# Mutating a nanobody against a DUF433 protein

Our target was a DUF433 domain-containing protein from an Acidobacteriota bacterium: MTLSDIPGGLQEWFEQTPDVLQGKLRIRGSRISVEQVLELVESGVSPSQIVESFPTINLPAISAVERLAASCGLRMLWFGARLRE

Our binder began as this nanobody: DVQLVESGGGLVQPGGSLRLSCAYSGSSSRIDNIDWYRQAPGKERELVAGIALSRYSDADSTNYADSVKGRFTISRDSAKNTVYLQMNSLKPEDTAVYYCNANAVSGGRLYKYWGQGTQVTVSS

This is the structural model for those sequences.
């Protein structure tokens, strides 16, 4: 997934550059990928705990990740293997 | 329950290289990411490099502090449960105690674990 694929209104929460996280989509102003956040959420980690452990992100950013996942069916993308098949 | 064992620190001349190792283990936790931090005398502990581990997607994700980009490389050998920090072109300002840090998930909670630290000294 690239930044240009993101629905309008959500793009401002994210950024993507080749030299950070191997070009993975990440929360703007952080070094935390959308993928990493989704893996933590799927593991049952609360947004509050994520922010506590990664202080460069905030609760609205995690909400934006969750809205992105909902709008794009990213559960499939998060498990990766189905999309690569 | 995650244990981190660091090794590879030492004394090296400016321009030299060292490779730090962080061996990780734990029976009930999923490691989300492993970071290297450093703390020089009189300074706050700072993030040097990090690697996020994924069970489901492409290769691990890495990031670096601006001060070490192009000189340090973080990597992982999953068969050995070890993360490495290759430090090249070392400078006196890289002198610090280097710490391995892990964030791990257990029972729906995120926990931080720290290694003991290893001294890196860059001096002629």
């Amino acid at each position: 997934m690239t930044l240009s694929d993101i629905p309008g209104g959500l793009q401002e929460w994210f950024e993507q550059t080749p030299d950070v996280l191997q070009g993975k989509l990440r929360i703007r102003g952080s070094r935390i990928s959308v993928e990493q956040v989704l893996e933590l959420v799927e593991s049952g980690v609360s947004p509050s705990q994520i922010v506590e452990s990664f202080p460069t992100i905030n609760l609205p950013a995690i909400s934006a990740v969750e809205r992105l996942a909902a709008s794009c069916g990213l559960r499939m993308l998060w498990f990766g293997a189905r999309l690569r098949e | 329950d995650v244990q981190l064992v660091e090794s590879g620190g030492g004394l090296v001349q400016p321009g030299g290289s060292l490779r730090l190792s962080c061996a990780y283990s734990g029976s009930s936790s999923r490691i989300d990411n492993i970071d290297w931090y450093r703390q020089a005398p009189g300074k706050e502990r700072e993030l040097v490099a990090g690697i996020a581990l994924s069970r489901y997607s492409d290769a691990d994700s890495t990031n670096y502090a601006d001060s070490v980009k192009g000189r340090f490389t973080i990597s992982r050998d999953s068969a050995k449960n070890t993360v490495y920090l290759q430090m090249n072109s070392l400078k006196p300002e890289d002198t610090a105690v280097y710490y391995c840090n892990a964030n791990a998930v257990s029972g729906g909670r995120l926990y931080k674990y720290w290694g003991q630290g290893t001294q890196v000294t860059v001096s002629s």

Let's begin with the site, numbering each chain sequentially rather than by an antibody scheme. The target's helices offered polar Q36, acidic E39 and greasy L40, with V45 and F54 in loops. The nanobody's CDR loops met this surface, while its framework reached target L21, Q22, K24 and R31.

Every structure and every verdict on binding here came from computation, not from experiment. Each design was made from the best so far, which I'll call the parent sequence.

## D32M and S54R

In CDR1, D32 hydrogen-bonded to target Q36 and rested against Q36 and L40. In CDR2, S54 hydrogen-bonded to target E39. The design ranked far lower than the parent sequence. No reliable complex emerged, so we can only suspect that those polar contacts were missed.

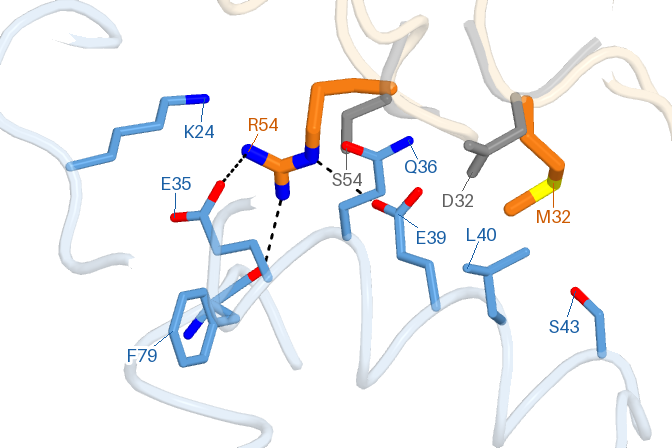
S54R and D32M near target Q36, E39 and L40, with old side chains gray, new ones orange and target residues blue. Dashes in these pictures mark polar contacts in a single prediction; some don't hold up in repeat predictions, and the text doesn't count them.

## D32F and L53W

Here D32, the partner of target Q36 and L40, changed along with L53, which only grazed target E39. This pair scored below the parent sequence. F32 lay against target Q36, L40 and F54, while W53 hardly engaged. Despite new contacts elsewhere, the hydrogen bonds from binder positions 32 and 54 were gone, and extra packing apparently could not compensate.

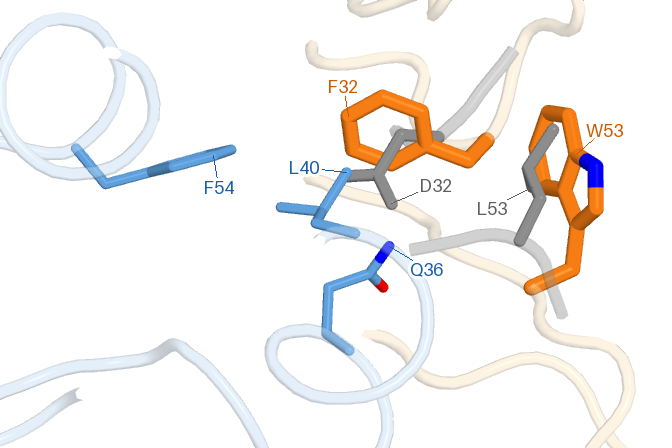
D32F and L53W beside target Q36, L40 and F54.

## G108R and R109Y

Over in CDR3, both residues brushed target V45 and Q49, and G108 also skimmed S43 and G44. The mutations were predicted to be severely damaging. The nanobody could not be placed with confidence, and such faint original contacts don't explain why.

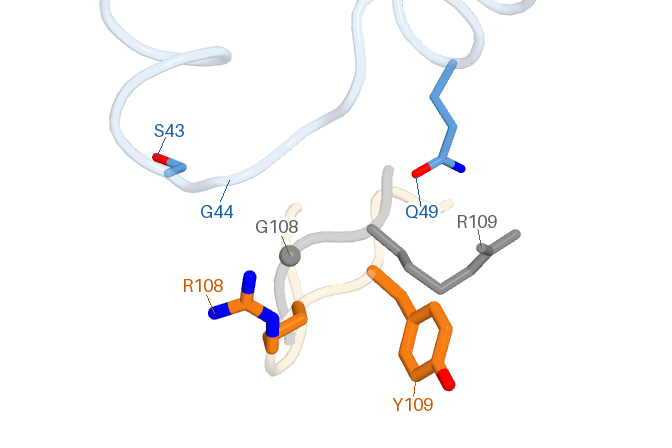
G108R and R109Y overlaid on the parent's pose, near target S43, G44 and Q49.

## L53Y, Y56F and N103Q

Y56 leaned on target E39, which L53 just reached, and N103 lightly touched target S53 and F54. In silico, the design badly underperformed the parent sequence. Without a trustworthy structure, the cause stayed unclear.

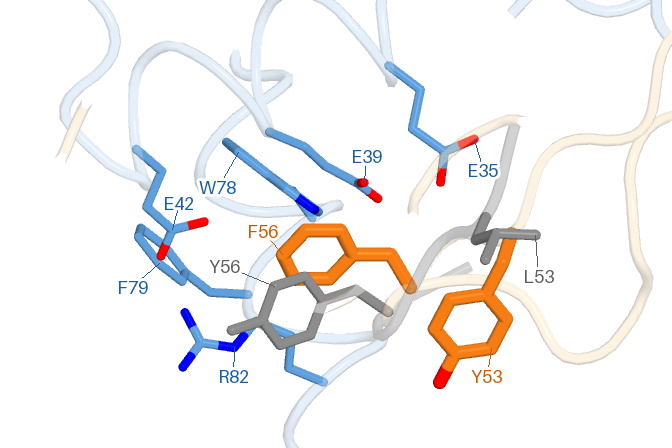
Y56F and L53Y with target E35, E39, E42 and W78.

## D32Q, A52Y and V105I

D32 still bonded to target Q36, A52 scarcely reached that same residue, and V105 sat against target V45. This design ranked higher and became the parent sequence.

Q32 hydrogen-bonded to target E39 and to both the side chain and backbone of Q36. Y52 covered target E35 and Q36 and bonded to E39, while I105 nestled against E39, L40 and S43. Binder R30 traded its bond to target S43 for a salt bridge with E39, although binder S54 and T62 also gave up bonds. Swapping an acid for an amide near E39 plausibly helped, as did fuller packing, but no single mutation can take the credit.

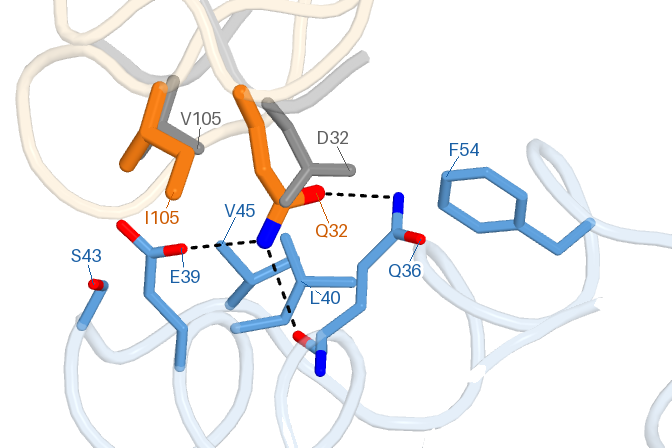
D32Q and V105I among target Q36, E39, L40 and S43.

## Y52S, S54N and L110Y

Y52 now held target E35, Q36 and E39, and S54 bonded to E35. L110 contacted target L40, Q49 and F54. The result fell far below the parent sequence, with no dependable pose. Removing one ring may have left a gap, and adding another may have crowded the hydrophobic patch.

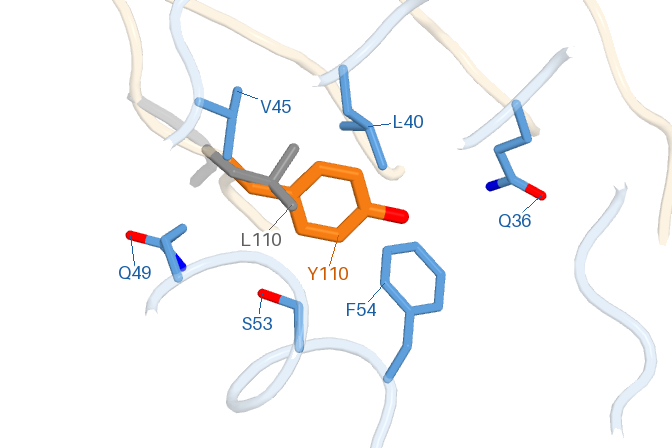
L110Y beside target L40, Q49 and F54.

## Q32Y, R55Y and Y56E

Q32 bonded to target Q36 and E39, R55 formed a salt bridge with E39, and Y56 rested on target L83. Replacing all three was predicted to be highly damaging. No convincing complex formed, perhaps because the design removed a positive charge and added a negative one near an acidic surface.

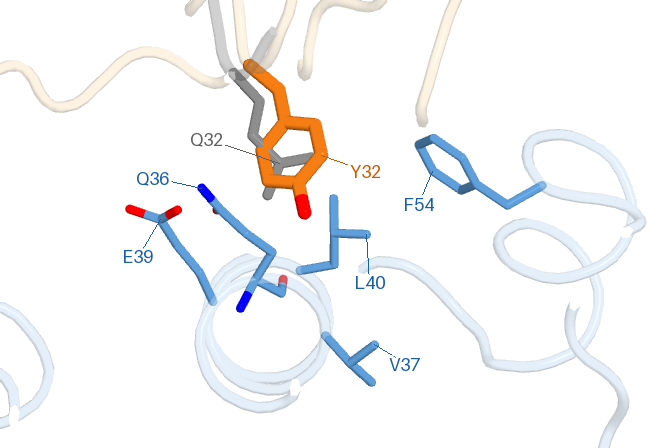
Q32Y with target Q36, E39 and L40.

## R30Y and Y56R

R30 paired with target E39, while Y56 lay on target L83. The design underperformed the parent sequence in silico. Y30 found no lasting partner, and R56 only skimmed target E35 and L77. The new arginine apparently made up for neither the lost salt bridge nor the aromatic packing.

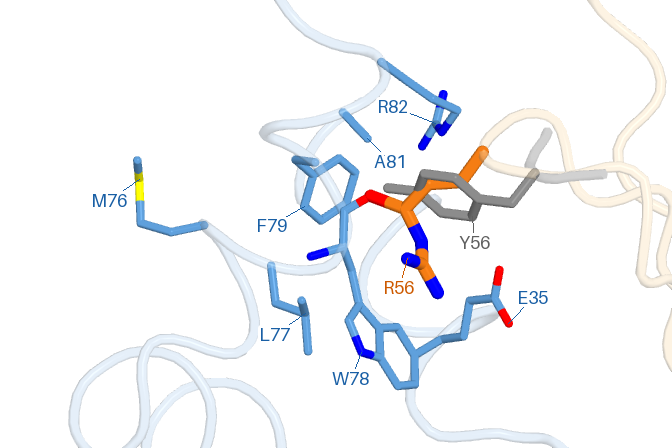
Y56R near target E35, L77 and W78.

## S57R and I105A

S57 grazed target R82, whereas I105 pressed against target E39, L40 and S43. This design ranked much lower than the parent sequence. Both new residues made only glancing contacts, and binder Q32 lost its hold on target Q36. Alanine was probably too small for the space, and R57 may have been poorly suited beside target R82 and R84.

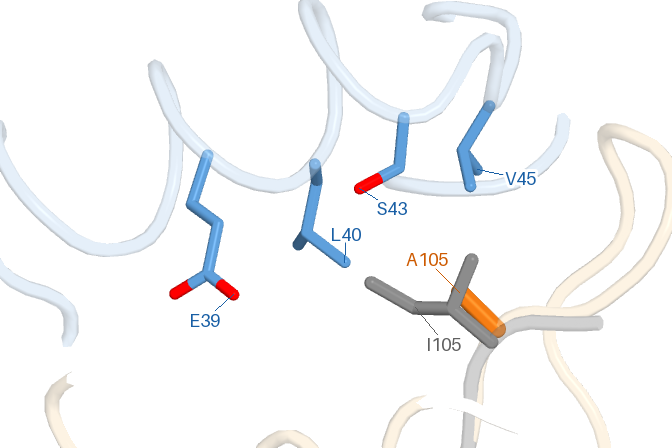
I105A facing target E39, L40, S43 and V45.

## G108V and L110T

G108 hovered by target G44 and its neighbors. L110 packed against target L40, Q49 and F54, with a backbone bond to Q49. The pair scored far below the parent sequence and gave no credible pose. Threonine, shorter and more polar than leucine, may have covered that greasy patch poorly.

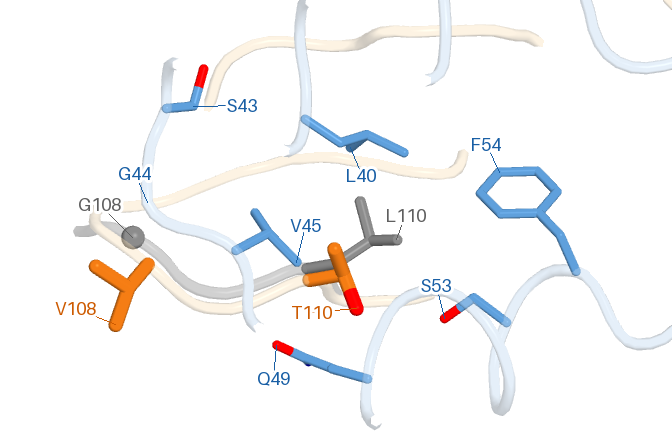
L110T and G108V overlaid on the parent's pose, by target L40, G44, Q49 and F54.

## Y52S and G108R

Y52 engaged target E35, Q36 and E39, while G108 merely brushed the region around target G44. Heavy damage was predicted. S52 bonded to target Q36 and R108 reached G44, but binder Q32 let go of Q36. One reading is that the tyrosine ring had supported this neighboring network.

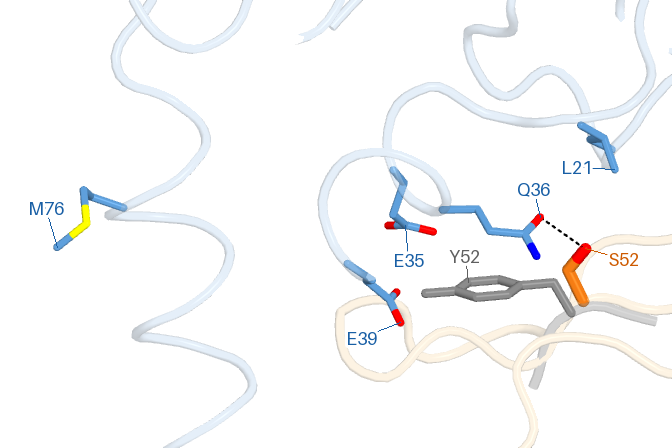
Y52S beside target E35, Q36 and E39.

## Y52R, R55K and I105T

All three old residues met target E39: Y52 by a hydrogen bond, R55 by a salt bridge and I105 by packing. The design ranked far beneath the parent sequence. R52 gained a salt bridge with E39, but K55 only leaned on it, and T105 kept just target S43. Binder Q32 again lost target Q36. Matching charge, it seems, could not replace matching shape.

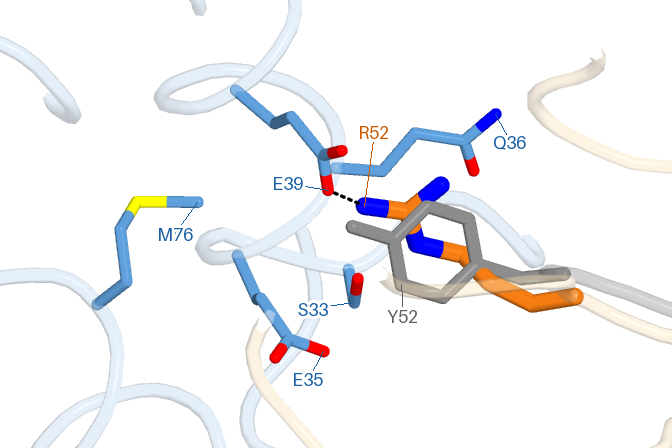
Y52R with target E35, Q36 and E39.

## N33E and G108K

N33 had only faint contact with target Q36 and F54, as did G108 around target G44. The mutations were predicted to be advantageous, and both joined the parent sequence.

E33 hydrogen-bonded to target Q36, and K108 settled on G44. Elsewhere, binder R55 added a salt bridge to target E42, and binder N63 bonded to target R31. The gain may have come from recruiting underused positions while sparing existing contacts. Arginine at 108 had also reached G44, in a much poorer design carrying Y52S, so that contact was no guarantee.

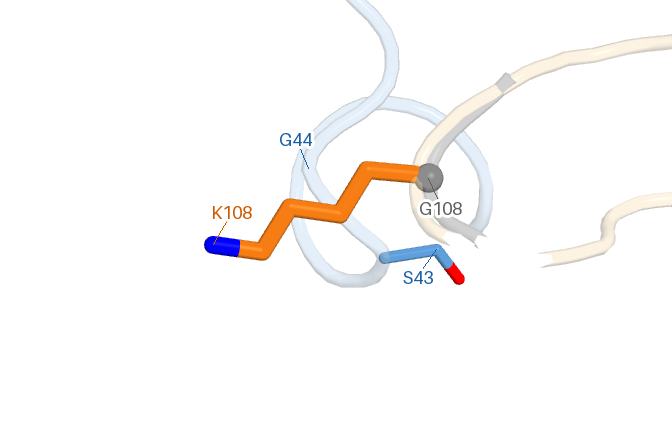
G108K next to target S43 and G44.

## E33R and I105F

E33 bonded to target Q36, and I105 fitted against target E39, L40 and S43. This design scored far below the new parent sequence. Its placement was uncertain; charge reversal, an oversized ring or both could have been responsible.

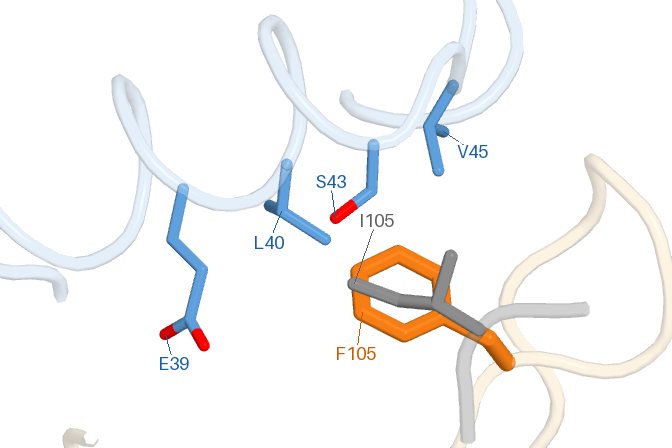
I105F among target E39, L40, S43 and V45.

## R30N, D58N and A59K

R30 bridged to target E39, D58 had no stable partner, and the backbone of A59 bonded to target K24. The design ranked lower than the parent sequence. K59 kept the backbone bond, but neither asparagine held the target, and binder R55 lost its bridge to target E42. Reduced charge pairing was a likely cost.

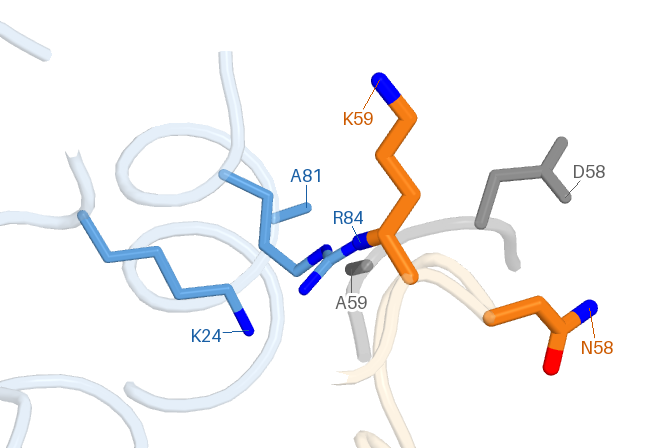
A59K and D58N near target K24, A81 and R84.

## I105T and L110I

Both old residues touched target L40, with I105 also on E39 and S43, and L110 on F54 and Q49. In silico, this pair greatly underperformed the parent sequence. T105 made only slight contact, I110 lay on target L40, V45 and S53, and binder R55 lost its bridge to target E39. Both hydrophobicity and branching may have mattered here.

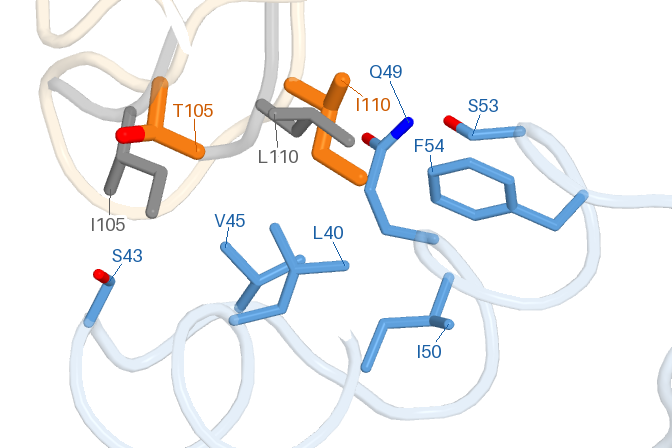
L110I and I105T with target L40, V45, S53 and F54.

## What this target wants from a binder

The best design carried D32Q, N33E, A52Y, V105I and G108K, and ranked far higher than the starting nanobody.

Here is its sequence: DVQLVESGGGLVQPGGSLRLSCAYSGSSSRIQEIDWYRQAPGKERELVAGIYLSRYSDADSTNYADSVKGRFTISRDSAKNTVYLQMNSLKPEDTAVYYCNANAISGKRLYKYWGQGTQVTVSS

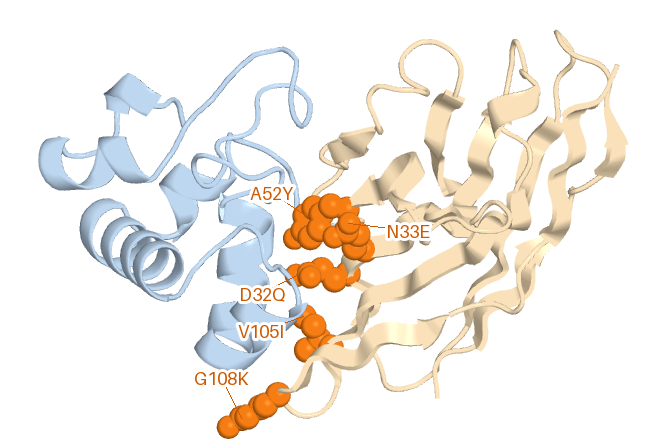
The whole final complex, with the target pale blue, the binder pale orange and side chains that differ from the start as orange spheres.

So what did the predictions favor? Mutations always came in groups, so these lessons are inferences. At the center of this confidently modelled interface, they favored hydrogen-bonding partners for target Q36 and E39: glutamine at binder position 32 and tyrosine at 52, with glutamate at 33 adding a bond to Q36. Binder R30 and R55 supplied positive charge for target E39, and R55 also reached E42.

Around that center, they favored well-fitted hydrophobic side chains: binder I105 and L110 over target L40, L110 also on F54, and binder Y56 against target W78 and A81 through L83. Binder K108 rested on target G44, while the framework held target L21, Q22, K24 and R31.

The predictions disfavored designs with methionine or an aromatic at 32, with Y52, Y56, L110 or either arginine replaced, or with a small, polar or bulky residue at 105. A new contact seldom paid off when the network around target Q36 and E39 was lost in exchange.